The binder covered a largely hydrophobic face of β-strands, bordered by loops and charged side chains, on a PD-(D/E)XK nuclease domain-containing protein from Methanomethylophilus alvi.

Target sequence: MYADGERGKGYYDILLKSNSPCDPHIIMEFKKTRSNASDDTLRKTSENALEQIRDRKYFHGLRGDVLMHGIAVRGKDVLVSSDTVSL

Starting minibinder, 73 residues: SIEKKKKKIKKKIKKLKKKLEKEKDPEKRKKLIQMIAMLWIELFVLIFQEEGDDFSMSYDEFDDAVEKIIGAQ

The two are predicted to dock like this:
């Protein structure tokens, strides 16, 4: 488990490796927005978080299905953009 | 209250984990795991709200939250 080093941008990530070869791995990337951000900004933030998962080297050495979650947080609101990849 | 919401979510996770232990179909297992992951996300959001500042959580505080939520499974 670990957190991303870009704290000034308000995001964190989690990689959970499955113990079973038949079960998917889980990746979560959290990005915070300002409390007054528009709904469009919230959506774009969640999509950008998901795309950052695709661009990073999280997949090195992983096999099987990976559940990816790009998570945008605006105060008490949350929006998740999800995808699954098979490696 | 935030604590009441956390307790309710943790109870849902416990029930889903029990179902997952019995489920052998890979596609049904994947759906259960997806549901658990979404509940973990809800717990993380509640913890972020308790901190009160979008940019204040340290790596150590985040790692502590991850251990509390996922390690407590």
């Amino acid at each position: 488990m670990y957190a991303d080093g870009e704290r000034g941008k308000g995001y964190y990530d989690i990689l959970l490796k499955s113990n079973s070869p038949c079960d998917p791995h889980i990746i979560m990337e959290f990005k915070k927005t300002r409390s007054n951000a528009s709904d469009d900004t919230l959506r774009k933030t969640s999509e950008n978080a998901l795309e950052q998962i695709r661009d990073r080297k999280y997949f090195h050495g992983l096999r099987g299905d990976v559940l990816m979650h790009g998570i945008a947080v605006r105060g008490k609101d949350v929006l998740v953009s999800s995808d699954t990849v098979s490696l | 209250s935030i604590e009441k919401k956390k307790k309710k979510i943790k109870k849902k996770i416990k029930k889903l984990k029990k179902k997952l232990e019995k489920e052998k179909d890979p596609e049904k297992r994947k759906k259960l795991i997806q549901m658990i992951a979404m509940l973990w996300i809800e717990l993380f959001v509640l913890i972020f709200q308790e901190e009160g500042d979008d940019f204040s959580m340290s790596y150590d505080e985040f790692d502590d939250a991850v251990e509390k939520i996922i390690g407590a499974q």

The binder's second helix lay across target Ile26, Met28, Phe30 and Ile71, while the following loop and third helix reached target Arg7, Tyr12 and Ile14. All structures and effects on binding were computed with a model, not measured. Each candidate was made from the running best, initially the starting design, and compared with it.

## Candidate 1: Q34L+S58D

Binder Gln34, in helix 2, rested against target Leu67, while loop residue Ser58 had no steady partner. With Q34L+S58D, predicted affinity decreased sharply. Leu34 kept the contact and Asp58 made none, but binder Lys30 lost its salt bridge to target Asp65, and nearby packing thinned. Neither mutation could be blamed separately.

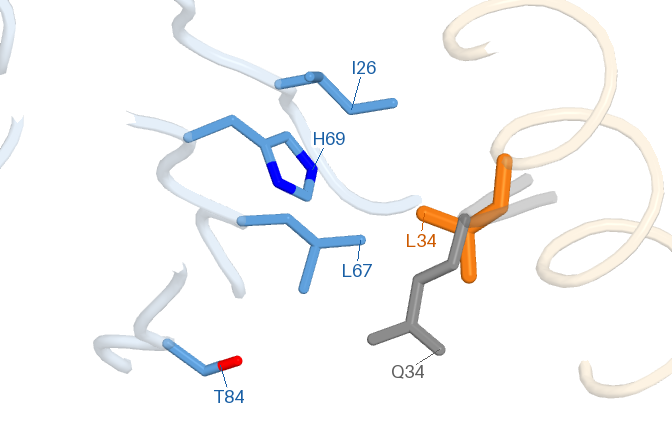
Q34L near target Leu67 and His69, with the old side chain gray, the new one orange and target residues blue. Only one of the repeated predictions is pictured each time, with dashes for its possible hydrogen bonds; a bond that most other predictions lack is treated as absent in the text.

## Candidate 2: I41L

Binder Ile41 sat mid-interface among target Met28, Phe30, His69, Ile71 and Val80. I41L gave a poorer predicted binder. Leucine reached all of these except Phe30. As the two side chains are similarly hydrophobic, the position of the branch probably mattered.

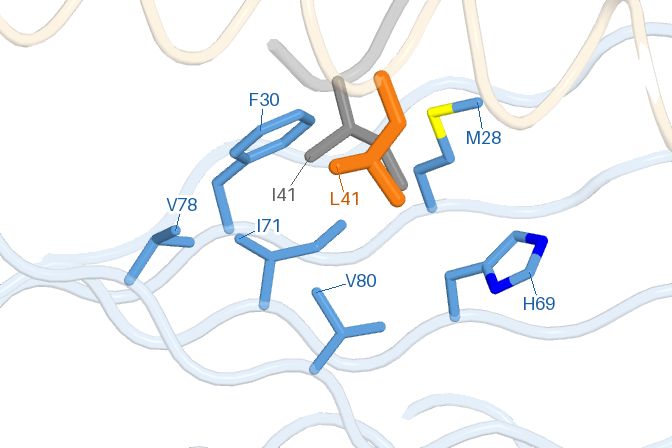
I41L among target Met28, Phe30, His69 and Ile71.

## Candidate 3: F48N

F48N replaced a helix 2 ring that touched target Tyr12, Phe30 and Val73. The candidate came out behind in the prediction. Asparagine made no lasting contact and the binder shifted, suggesting that a small polar group could not cover this aromatic patch.

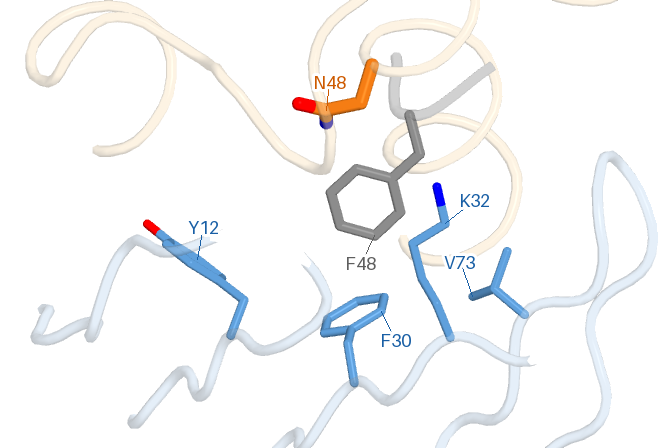
F48N beside target Tyr12, Phe30 and Val73.

## Candidate 4: I41T

I41T put threonine where binder Ile41 met the cluster around target Met28 and Phe30. Predicted affinity decreased. Of its former partners, only target Ile71 remained. Threonine branches like isoleucine but is shorter and polar, so it likely underfilled the site.

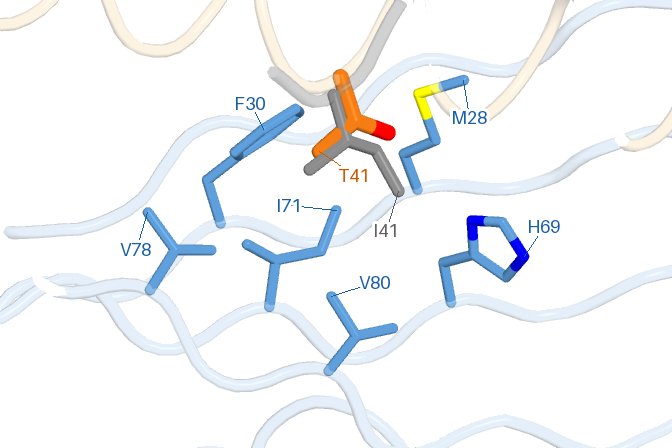
I41T facing target Met28, Phe30 and Ile71.

## Candidate 5: Y59S

Binder Tyr59, in helix 3, leaned against target Arg7. Y59S came out ahead in the prediction and became the running best. Serine hydrogen-bonded to that arginine, and binder Glu51 gained a hydrogen bond to target Tyr12. A compact hydroxyl may have suited this polar edge better than a bulky ring.

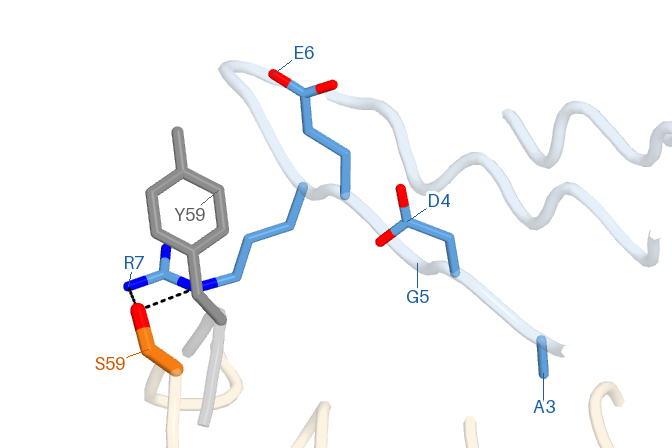
Y59S next to target Gly5, Glu6 and Arg7.

## Candidate 6: S58T

S58T added a methyl group to a binder loop residue that only grazed target Arg7. Predicted affinity was essentially unchanged, and the mutation was not kept. Threonine made the same marginal contact, apparently giving the methyl little to do.

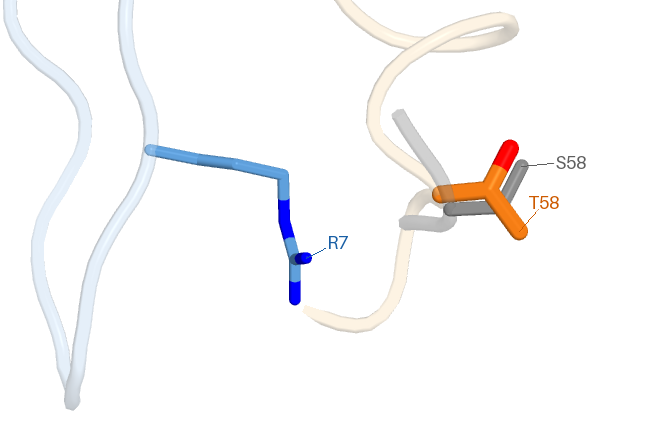
S58T near target Arg7.

## Candidate 7: V45L

Binder Val45, in helix 2, touched target Val78. V45L finished about level in the prediction, so valine stayed. Leucine also reached target Phe30, but binder Gln49 and Glu51 lost hydrogen bonds to the target, perhaps cancelling the gain.

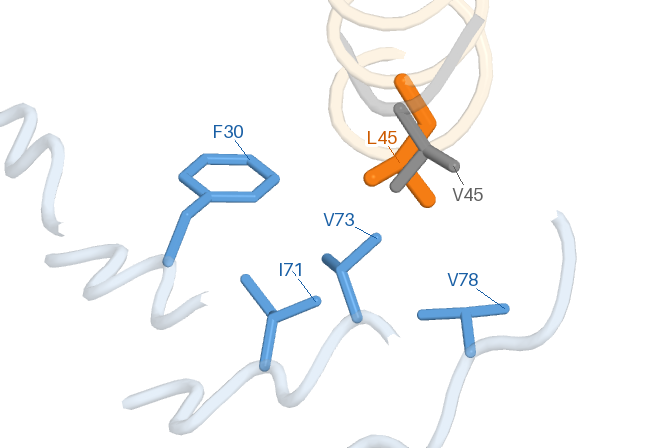
V45L among target Phe30, Val73 and Val78.

## Candidate 8: M38H

In the running best, binder Met38 merely brushed target His69 and Val80. M38H made a comparable predicted binder and was not carried forward. Histidine only skimmed target His69, consistent with a position that contributed little.

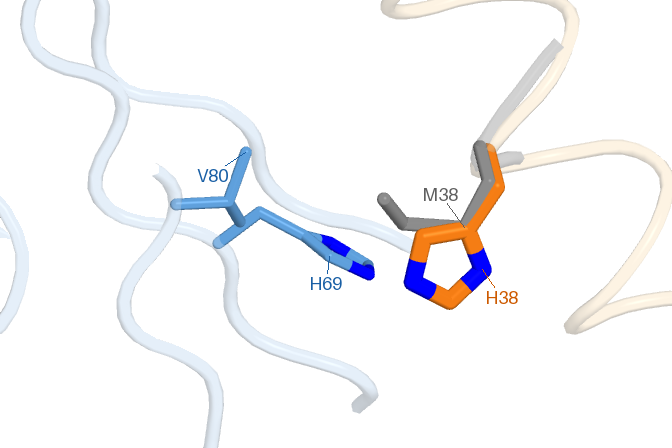
M38H beside target His69 and Val80.

## Candidate 9: Q34Y+M57G

Binder Gln34 contacted target Leu67, while binder Met57 lay against target Tyr12 and made backbone hydrogen bonds to it and Arg7. Q34Y+M57G fell far behind in the prediction. Tyrosine moved onto target His69, and glycine kept only a faint contact with Arg7. A more flexible, less anchored loop was a plausible cause, though neither mutation was tested alone.

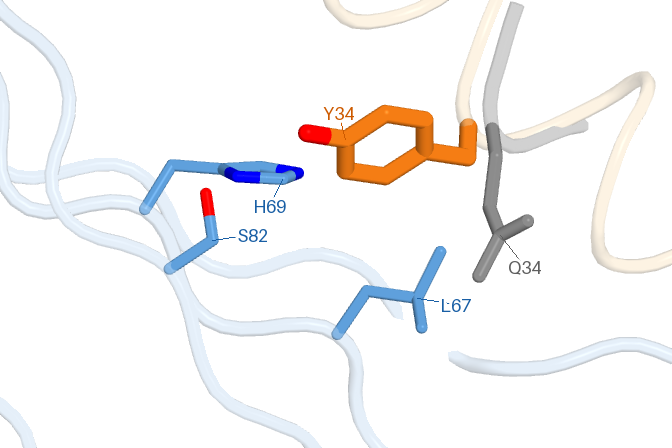
Q34Y near target Leu67, His69 and Ser82.

## Candidate 10: F62L+D63Q

In helix 3, binder Phe62 covered target Gly5, Glu6, Arg7 and Tyr12, while binder Asp63 had no stable contact. Predicted affinity increased with F62L+D63Q, and both mutations joined Y59S in the running best. Leucine retained the ring's partners. Glutamine hydrogen-bonded to the backbone of target Ala3 and Gly5 and rested against Asp4. A longer, neutral amide probably suited this acidic strand better than aspartate, although the leucine may also have helped.

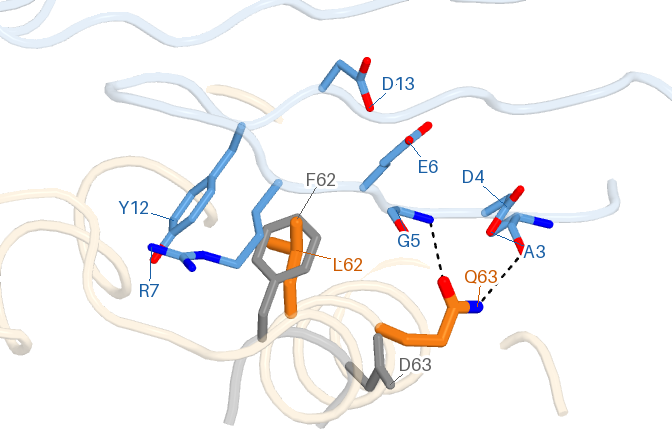
F62L+D63Q along target Ala3 to Arg7 and Tyr12.

## Candidate 11: A37S+S58T

Binder Ala37 nestled against target Ile26, and binder Ser58 lightly touched target Arg7. A37S+S58T was a much poorer predicted binder. Ser37 kept its contact and hydrogen-bonded to target His69, while Thr58 grazed target Tyr12. However, the binder shifted and its Ile41 left target Phe30. Since S58T had been neutral earlier, a hydroxyl in the hydrophobic face was the likelier cause.

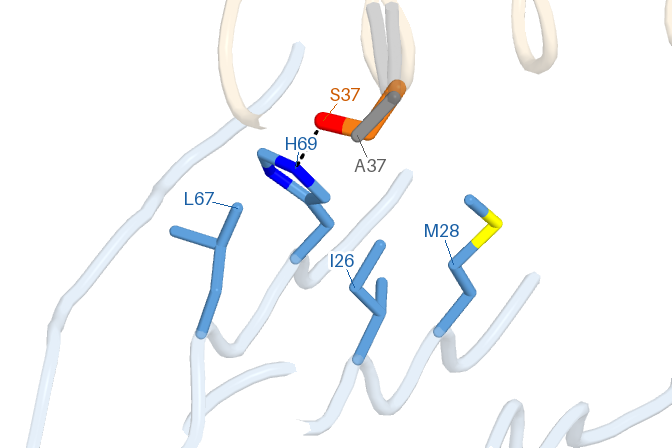
A37S among target Ile26, Met28 and His69.

## Candidate 12: Q49E

Binder Gln49 lay against target Gly75 and Lys76, hydrogen-bonding to the glycine's backbone. Q49E decreased predicted affinity steeply. Glutamate stayed beside both residues, but the bond vanished and the binder moved. Unlike an amide, a carboxylate cannot donate a hydrogen bond, which may have outweighed any attraction to the lysine.

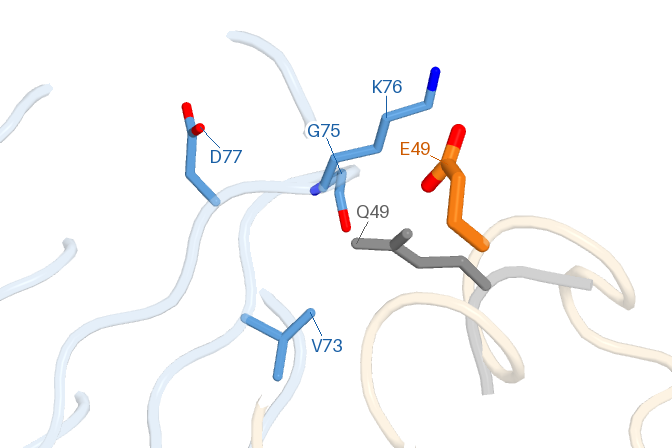
Q49E beside target Gly75, Lys76 and Asp77.

## Candidate 13: Q63L

Q63L removed the binder amide that bonded to the backbone of target Ala3 and Gly5 and touched Asp4. The prediction placed it far behind. Leucine touched only target Ala3, supporting the idea that the glutamine's hydrogen bonds were valuable.

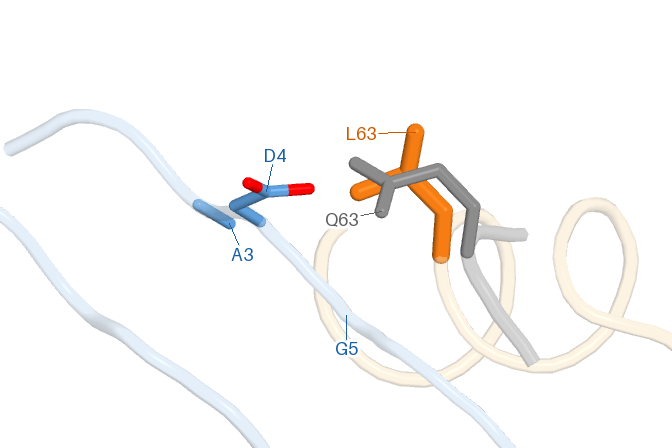
Q63L against target Ala3, Asp4 and Gly5.

## Candidate 14: V45A+E51V

Binder Val45 now contacted target Phe30, Val73 and Val78, and binder Glu51 hydrogen-bonded to target Tyr12. V45A+E51V yielded a poorer predicted binder. Alanine scarcely reached target Val78, and the new valine had no steady partner. Either loss could have been responsible, and a new salt bridge from binder Asp53 to target Lys32 evidently did not compensate.

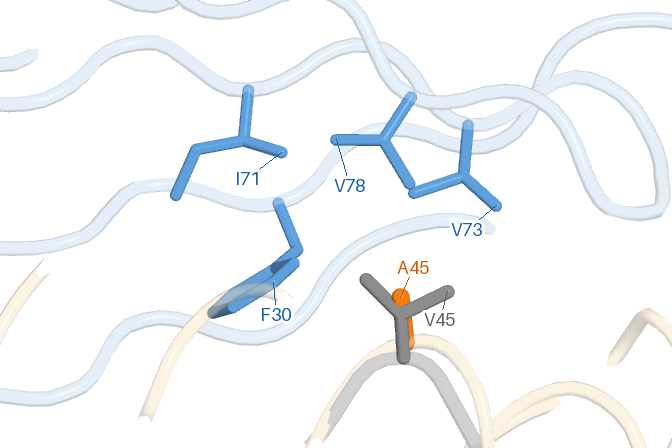
V45A facing target Phe30, Val73 and Val78.

## Candidate 15: K30H+L62Y

Binder Lys30 formed a salt bridge with target Asp65, and binder Leu62 covered target Gly5 to Arg7 and Tyr12. With K30H+L62Y, predicted affinity decreased. Histidine traded the bridge for a hydrogen bond and touched target Pro24. Tyrosine bonded to the backbone of target Asp13 but left Arg7, and binder Gln63 lost its hold on target Ala3 and Asp4. Weaker charge pairing, crowding by the ring, or both may have contributed.

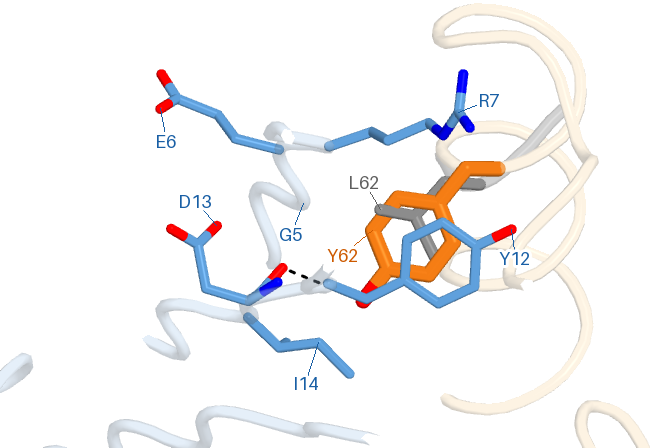
L62Y near target Gly5, Arg7, Tyr12 and Asp13.

## Candidate 16: S56N

Binder Ser56, in the loop, hydrogen-bonded through its backbone to target Tyr12. S56N came out far behind in the prediction. Asparagine had no steady contact, the binder repositioned, and its Trp40 changed partners. The larger side chain may have altered the loop's shape, but the contacts alone did not explain so large an effect.

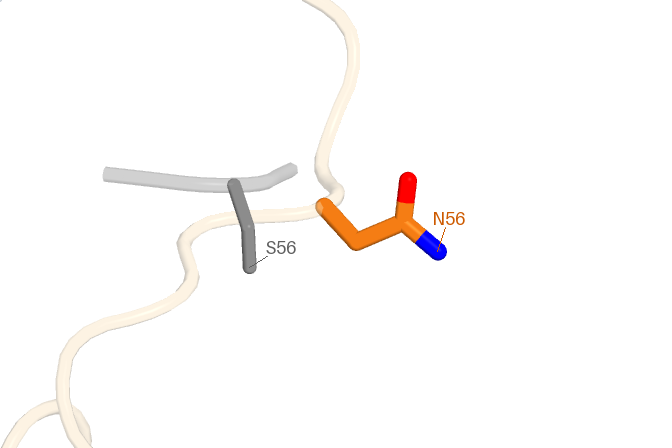
S56N with the old binder laid onto the new pose, and no target residue close enough to draw.

## The overall best and what the target wants

Candidate 10, carrying Y59S+F62L+D63Q, was the overall best. It was a far better predicted binder than the starting design, with a confidently modelled interface.

Final sequence: SIEKKKKKIKKKIKKLKKKLEKEKDPEKRKKLIQMIAMLWIELFVLIFQEEGDDFSMSSDELQDAVEKIIGAQ

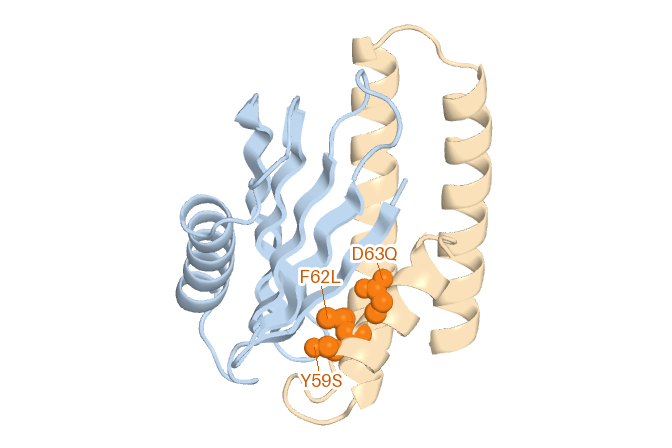
The final complex, with the target pale blue, the binder pale orange and the side chains of Y59S+F62L+D63Q as orange spheres.

The predictions favored a closely fitted hydrophobic face on the binder's second helix: small Ala37 against target Ile26, and Ile41, Val45 and aromatic Phe48 around target Phe30. Leucine was tolerated at binder position 45 but not at 41, while M38H and S58T alone made little difference.

Around that core, they favored specific polar partners: binder Gln49 and Gln63 offering amides to the target backbone, and small Ser59 near target Arg7. The best design also paired binder Lys30 with target Asp65, placed Leu62 against the target's N-terminal strand, and anchored the backbone of binder Phe55 to Met57 on target Arg7 and Tyr12.

The changes to avoid, according to the predictions, were smaller or more polar core residues, replacement of either backbone-bonding glutamine with a side chain unable to donate hydrogen bonds, and disturbance of the loop at binder positions 56 and 57.